Scientist: The target is a DUF4232 domain-containing protein.

Target sequence: MRSHTKYAIAVAAAALTGVACTGAAQASPTAHRTASAVTRAAAPSACRPADHLARITQDRASSGHSHYRVTLTAPRGYEPCTLAGSPTDVRFSRHGGQVAVAAGHYGDQRTPVTFGPGHPVHFDIQVPGQGRGAAADEVAFTLRAPDGEIPGTSVGEGTLTVTPGTLVGPVRSGA

Starting minibinder: QDPDETIRNILEIIKILQKDGSKKASDVIRKLRRNADNKKFVKKIKRILKKSKRKKFTAEELIKEIEKI

Predicted complex (target, then binder):
């Protein structure tokens, strides 16, 4: 069985990579580094759920479908990152209550896309025109990088109506 | 109005409120996300965040200030 499972990086990178003195300690120094008792928060990165905003807007409807767009933005100073494919674990809600409509995915799941300051990205939500619609005002989702899931849950706000057969597309460059 | 400052201010407050974890904090986070493109709202958020840093608001005090707007 593959050991390919993407692990959420439970291993937080310590912000201090050693106070190891420079080569003053020539020999395999026993230089004592006081381990920080506190794991430092990782620097902001656009792909992290805490480090972007997501907004839902409606695109023009096509024949038989409603189209919505979820646009992600991150502010200057945040680290760029790479996404690929459609979000997973997509859930819709209204006023904090879950809406019982599942989302599948469509399209290319492998092409990498850079996300970062000045480089917004989006994914589309295609909603069939058939069936009784359920109103929603929020979408929760898990982003993917080429190497697996981005830990945590992202949340987009905006009005939409969803029906059975709703599909989410791959992340693409642009708002 | 600086779009980057607006996004940064909202994200900074959300991170504070996520650590609180209360129901009121969750409601305020939702309010922040919904109003991120409202110019009057984000101007008030900037003022609240500035005051919060100066007076060192607790999460509860920050929640109360944002609930007012």
């Amino acid at each position: 069985m593959r050991s390919h499972t993407k692990y959420a990086i439970a291993v937080a990178a310590a912000a201090l990579t050693g106070v190891a003195c420079t080569g003053a300690a020539q020999a395999s120094p026993t230089a004592h580094r006081t381990a920080s008792a506190v794991t430092r928060a990782a620097a902001p990165s656009a792909c992290r759920p805490a480090d972007h905003l997501a907004r839902i807007t409606q695109d023009r409807a096509s024949s038989g479908h409603s189209h919505y767009r979820v646009t992600l933005t991150a502010p200057r100073g945040y680290e760029p990152c790479t996404l690929a494919g459609s979000p997973t674990d997509v859930r819709f809600s209204r006023h904090g209550g879950q809406v019982a409509v599942a989302a599948g995915h469509y399209g290319d799941q492998r092409t990498p896309v850079t996300f970062g300051p000045g480089h917004p990205v989006h994914f589309d939500i295609q909603v069939p025109g058939q069936g009784r619609g359920a109103a929603a005002d929020e979408v929760a989702f898990t982003l993917r990088a080429p190497d697996g899931e981005i830990p945590g849950t992202s949340v987009g706000e905006g009005t939409l109506t969803v029906t059975p057969g709703t599909l989410v597309g791959p992340v693409r460059s642009g708002a | 109005q600086d779009p980057d400052e607006t996004i940064r201010n909202i994200l900074e407050i959300i991170k504070i409120l996520q650590k609180d974890g209360s129901k009121k904090a969750s409601d305020v986070i939702r309010k922040l996300r919904r109003n991120a493109d409202n110019k009057k709202f984000v101007k008030k958020i900037k003022r609240i965040l500035k005051k919060s840093k100066r007076k060192k608001f607790t999460a509860e005090e920050l929640i109360k200030e944002i609930e007012k707007i």

Every structure and outcome here is a computed prediction, not a laboratory measurement.

What happens with I7L+Q18M, both in the binder's first helix?

Colleague: The pair is predicted to be beneficial and gives the new working design. Binder Leu7 keeps isoleucine's contacts with target Leu53 and Pro75 and also reaches Thr73 and Ala74. Binder Met18 rests against target Ala50, which glutamine only grazes. Nearby, binder Lys15 gains a hydrogen bond to target Tyr78, while target Leu53 trades contact with binder Leu11 for binder Arg33. Broader nonpolar packing probably helps, though either change could be responsible.

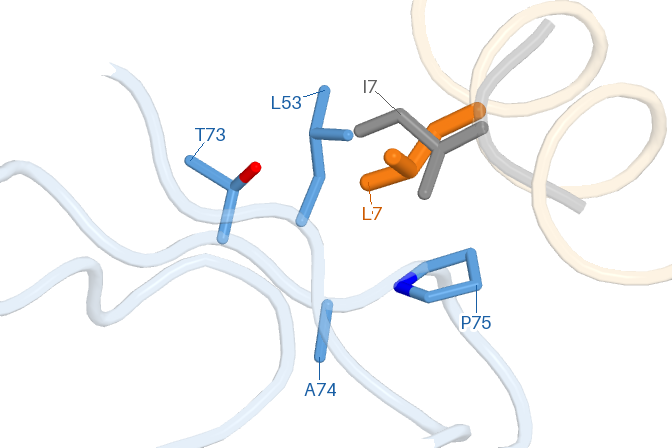
I7L beside target Leu53, Thr73, Ala74 and Pro75, with the old side chain gray, the new one orange and target residues blue. Dashes in these pictures mark polar contacts in a single prediction; the text counts only contacts that most of the models share.

Scientist: How about K15I+R30Y, one in each of the first two helices?

Colleague: That variant is predicted to be strongly deleterious. It has no reliable bound arrangement, so its contacts are unknown. Binder Lys15 and Arg30 form salt bridges with target Asp51 and Glu138, respectively, which neither uncharged replacement can supply.

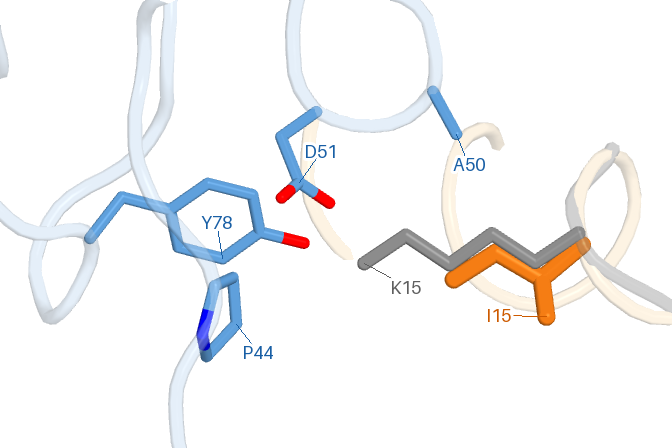
K15I overlaid on the earlier pose, with target Pro44, Ala50, Asp51 and Tyr78.

Scientist: And I14Q, in the first helix?

Colleague: It is predicted to bind more tightly, and is carried forward. Binder Ile14 has no lasting contact, whereas Gln14 hydrogen-bonds to the backbone of target Pro49, Ala50 and His52. Its amide probably anchors this loop through polar groups that a hydrocarbon side chain cannot satisfy.

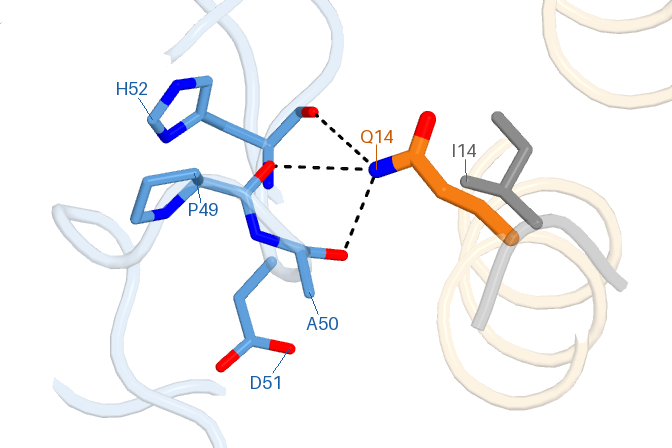
I14Q with target Pro49, Ala50, Asp51 and His52.

Scientist: What does L7I+S26E do?

Colleague: It underperforms badly in silico. Binder Ile7 loses target Thr73 and Ala74, and binder Gln14 loses its bonds to target Pro49 and Ala50. Position 26, in the binder's second helix, stays out of the interface, so suspicion falls on position 7 without this pair proving it.

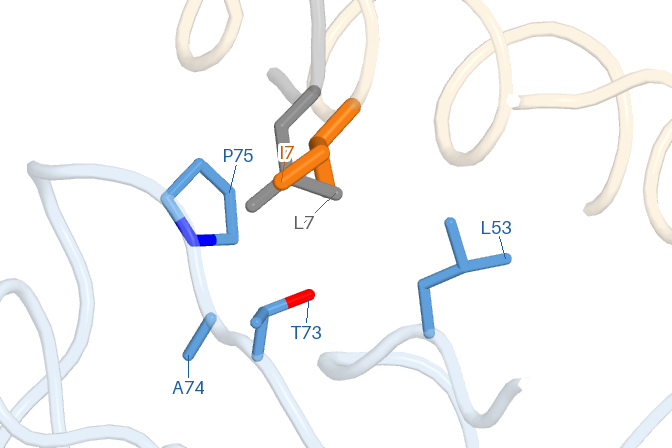
L7I with target Leu53, Thr73, Ala74 and Pro75.

Scientist: How does L11H+R34K fare?

Colleague: It is predicted to bind far more weakly, and cannot be placed with confidence. In the working design, Leu11 nestles among target Asp51, His52, Leu53, Pro75 and Tyr78, while binder Arg34 bridges to target Asp137 and Glu157. Polar histidine may fit that niche poorly, and lysine may span the acids less well than arginine's broad charged group.

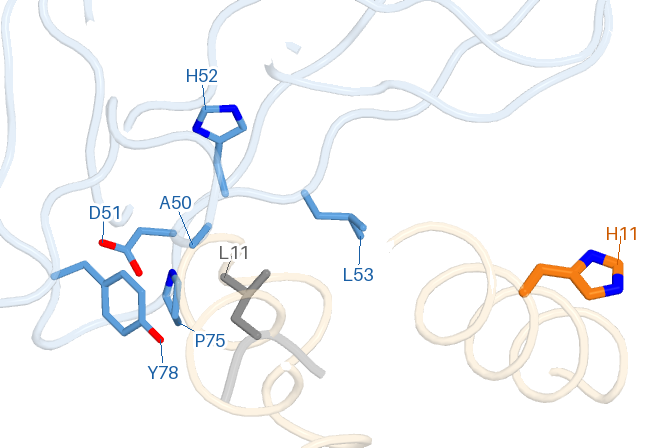
L11H overlaid on the earlier pose, with target Asp51, His52, Leu53, Pro75 and Tyr78.

Scientist: What about I16V, in the first helix?

Colleague: The change is predicted to be neutral and is not kept. Neither side chain steadily touches the target, so trimming a carbon probably matters little.

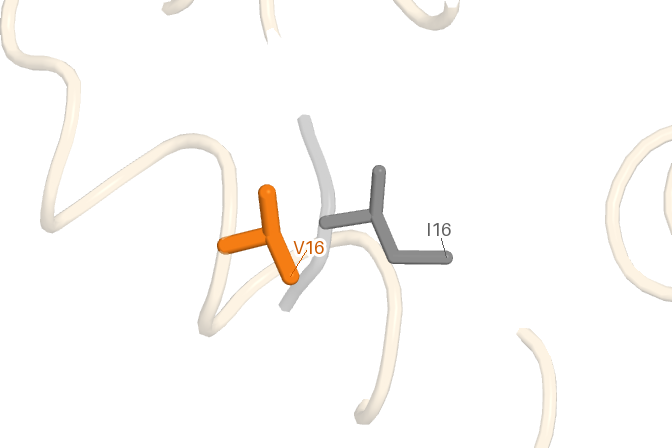
I16V, with no target residue near enough to draw.

Scientist: And D4E+R33I?

Colleague: A large loss of affinity is predicted. Binder Glu4 preserves aspartate's contacts with target Pro75 and Arg76. In the second helix, binder Ile33 still meets target Leu53 and Glu157 but lacks arginine's contact with Val155. The shorter, branched side chain may cover those strands less well, though the two effects cannot be separated.

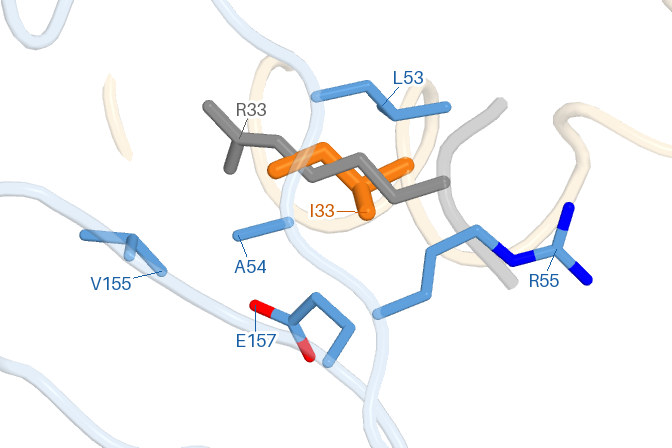
R33I with target Leu53, Ala54, Arg55, Val155 and Glu157.

Scientist: What comes of A36S+F57L, both in binder loops?

Colleague: Together they are predicted to be highly deleterious, leaving no trustworthy pose. Binder Ala36 only brushes target Leu53 and Arg55, and binder Phe57 has no persistent target partner, so the contacts do not explain this.

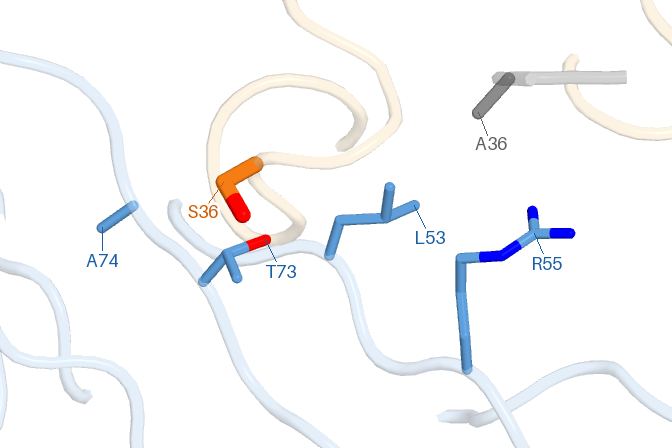
A36S overlaid on the earlier pose, with target Leu53, Arg55, Thr73 and Ala74.

Scientist: How about K15A+K56G?

Colleague: This variant outperforms the working design in silico and replaces it. Binder Ala15 gives up lysine's salt bridge to target Asp51 and only skims that residue and Ala50. Binder position 56, in a loop, makes no steady contact either way. The bridge appears dispensable, but the contacts do not account for the gain.

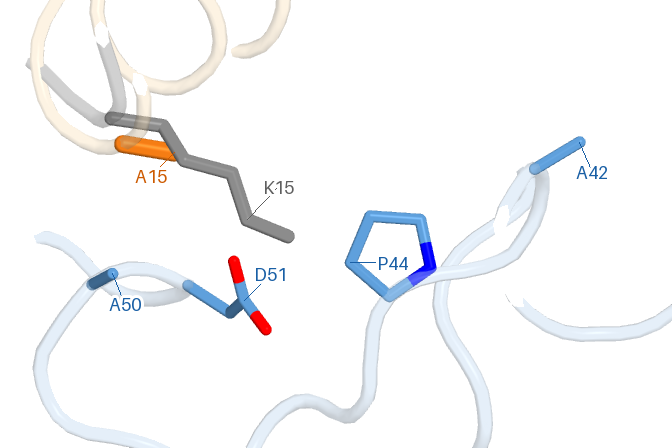
K15A with target Ala42, Pro44, Ala50 and Asp51.

Scientist: What does D4P+L7S do, early in the first helix?

Colleague: Weaker binding is predicted. Binder Pro4 abandons target Pro75 and Arg76, losing a salt bridge and a backbone hydrogen bond, and the binder's small, polar Ser7 loses all of leucine's packing. Binder Thr6 picks up target Leu53, Thr73 and Pro75, apparently without making up the difference.

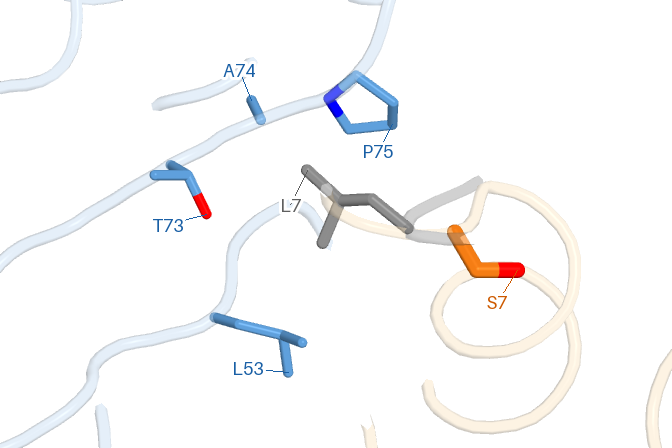
L7S with target Leu53, Thr73, Ala74 and Pro75.

Scientist: And D4Q+D37E?

Colleague: It comes out neutral in silico, so the working design stands. Binder Gln4 keeps the hydrogen bond to target Arg76's backbone but loses the salt bridge and the contact with Pro75. In a binder loop, the longer Glu37 forms a salt bridge with target Arg55, which aspartate hardly reaches. Gain and loss may cancel.

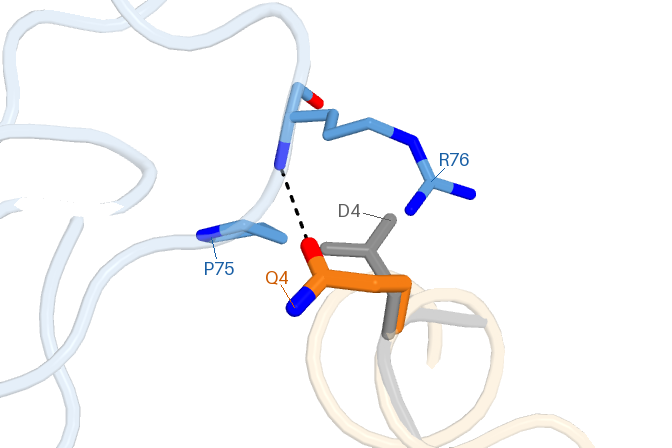
D4Q with target Pro75 and Arg76, the old binder overlaid on the new pose.

Scientist: What about A15E?

Colleague: That is predicted to be deleterious. Binder Glu15 gains a salt bridge to target Arg48 but brings negative charge close to target Asp51. Binder Leu11 also loses target Leu53, and binder Gln14 its bond to target His52. Repulsion plausibly unsettles a region where alanine sits comfortably.

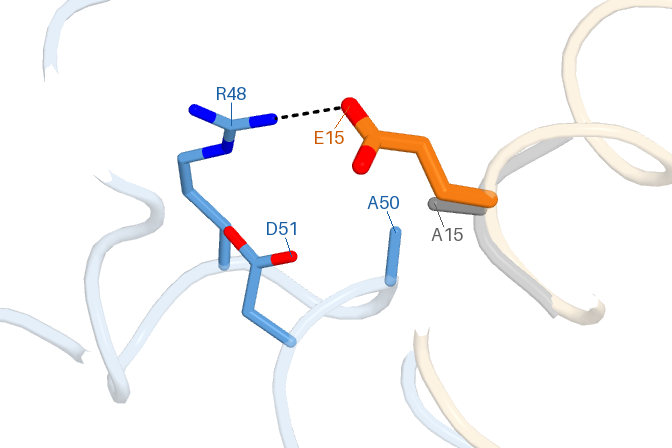
A15E with target Arg48, Ala50 and Asp51.

Scientist: And L7I on its own?

Colleague: It is predicted to bind much more weakly. Binder Ile7 again misses target Thr73 and Ala74. Binder Leu11 loses target Leu53, and binder Gln14 its bonds to target Pro49 and Ala50. This isolates position 7: leucine, which branches farther from the backbone, seems to seat the helix better despite being the same size.

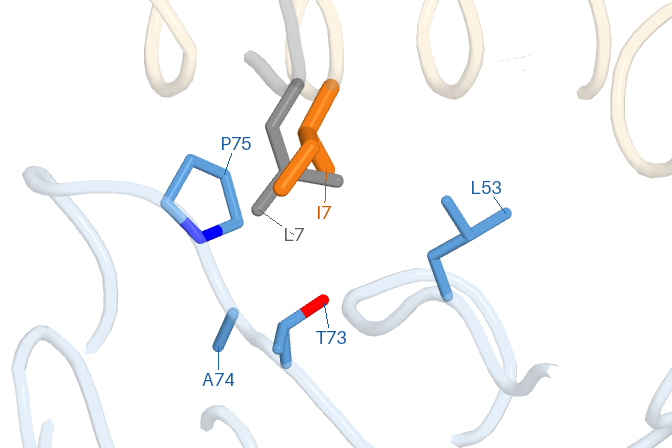
L7I beside target Leu53, Thr73, Ala74 and Pro75.

Scientist: What is the effect of D4K+L11E?

Colleague: It is predicted to be severely deleterious, and no convincing complex emerges. Binder Lys4 would bring positive charge toward target Arg76, where aspartate forms a salt bridge. Binder Glu11 would put an acid into leucine's niche, beside target Asp51. Either mismatch could be to blame.

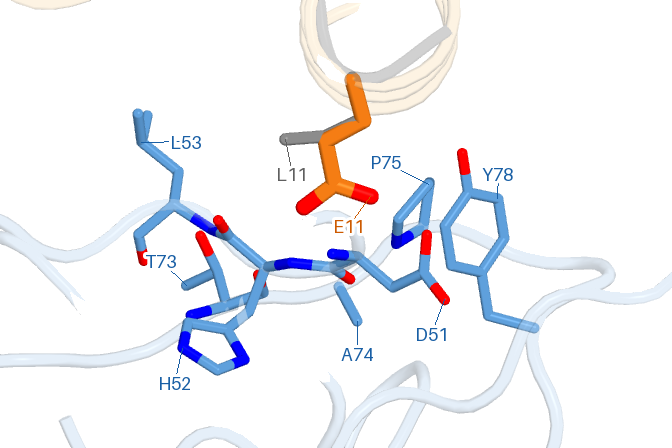
L11E overlaid on the earlier pose, with target Asp51, His52, Leu53, Pro75 and Tyr78.

Scientist: How does R33M+D37N compare?

Colleague: It underperforms in silico. Binder Met33 retains target Leu53 and Glu157 but loses Val155, while binder Asn37 grazes target Arg55 as aspartate does. The lost packing may matter, as may removing charges that complement target Glu157 and Arg55.

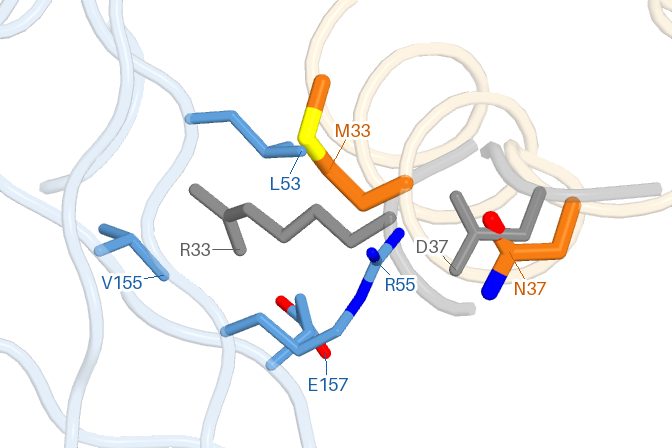
R33M+D37N with target Leu53, Arg55, Val155 and Glu157.

Scientist: What happens with D4N+D37W?

Colleague: The pair is predicted to be strongly deleterious. Uncharged binder Asn4 loses the salt bridge to target Arg76. Bulky binder Trp37 gains packing against target Leu53, Ala54 and Arg55, but binder Gln14 loses its bonds to target Pro49 and His52, and binder Met18 lets go of that proline. The binder may shift, gaining strand contact at the loop's expense.

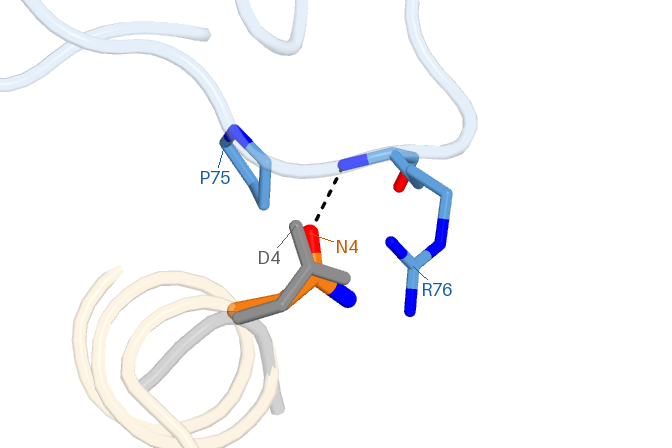
D4N with target Pro75 and Arg76.

Scientist: And L11P+R33W?

Colleague: It underperforms by a wide margin in silico, with no dependable placement. Proline probably disrupts the binder's first helix while removing Leu11's central packing. Tryptophan may also be too bulky where binder Arg33 lies across target Leu53, Val155 and Glu157.

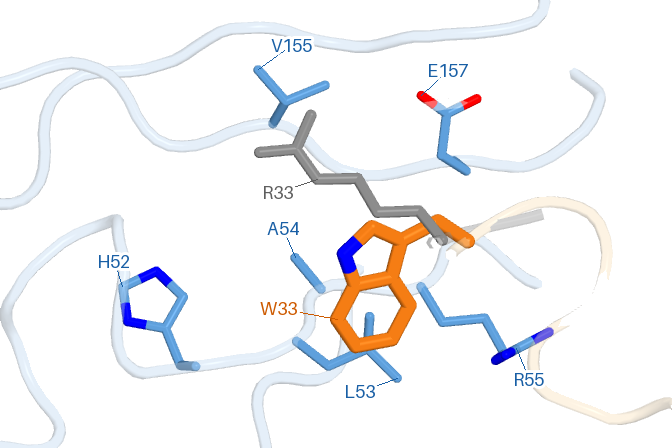
R33W overlaid on the earlier pose, with target Leu53, Arg55, Val155 and Glu157.

Scientist: Which design comes out best overall?

Colleague: The one carrying I7L+I14Q+K15A+Q18M+K56G. It far outperforms the starting design in silico, and its interface is predicted with confidence.

Final minibinder: QDPDETLRNILEIQAILMKDGSKKASDVIRKLRRNADNKKFVKKIKRILKKSKRKGFTAEELIKEIEKI

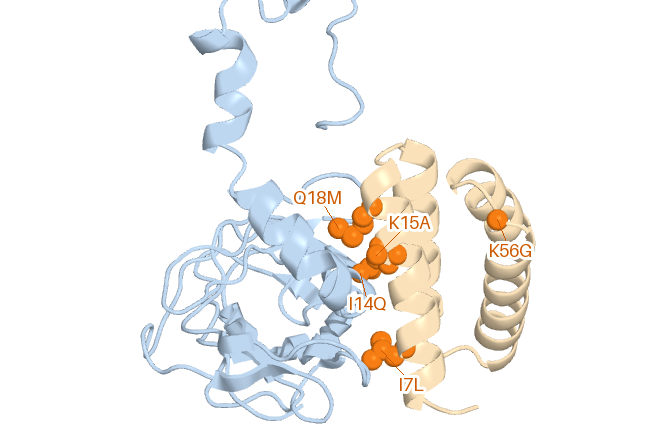
The whole final complex, with the target pale blue, the binder pale orange and side chains that differ from the start as orange spheres.

Scientist: So what does this target want from a binder?

Colleague: The predictions favor a first helix with Leu7 and Leu11 packed around target Leu53 and Pro75, and Gln14 hydrogen-bonding to the backbone of target Pro49, Ala50 and His52. Leu7 and Gln14 have the clearest support, each from a single change. Small Ala15 and nonpolar Met18 appear to suit that same target loop, though each arrives alongside another change.

Around this core, they favor complementary charges: binder Asp2 and Asp4 beside target Arg76, and binder Arg30 and Arg34 against the acidic patch of target Asp137, Glu138 and Glu157. The binder's long Arg33 covers target Leu53, Val155 and Glu157.

They disfavor isoleucine at binder position 7 and glutamate at 15. With less certainty, since the evidence comes from paired changes, they also argue against polar residues or proline at 11, hydrophobic replacements for Arg33, and bulk at 37.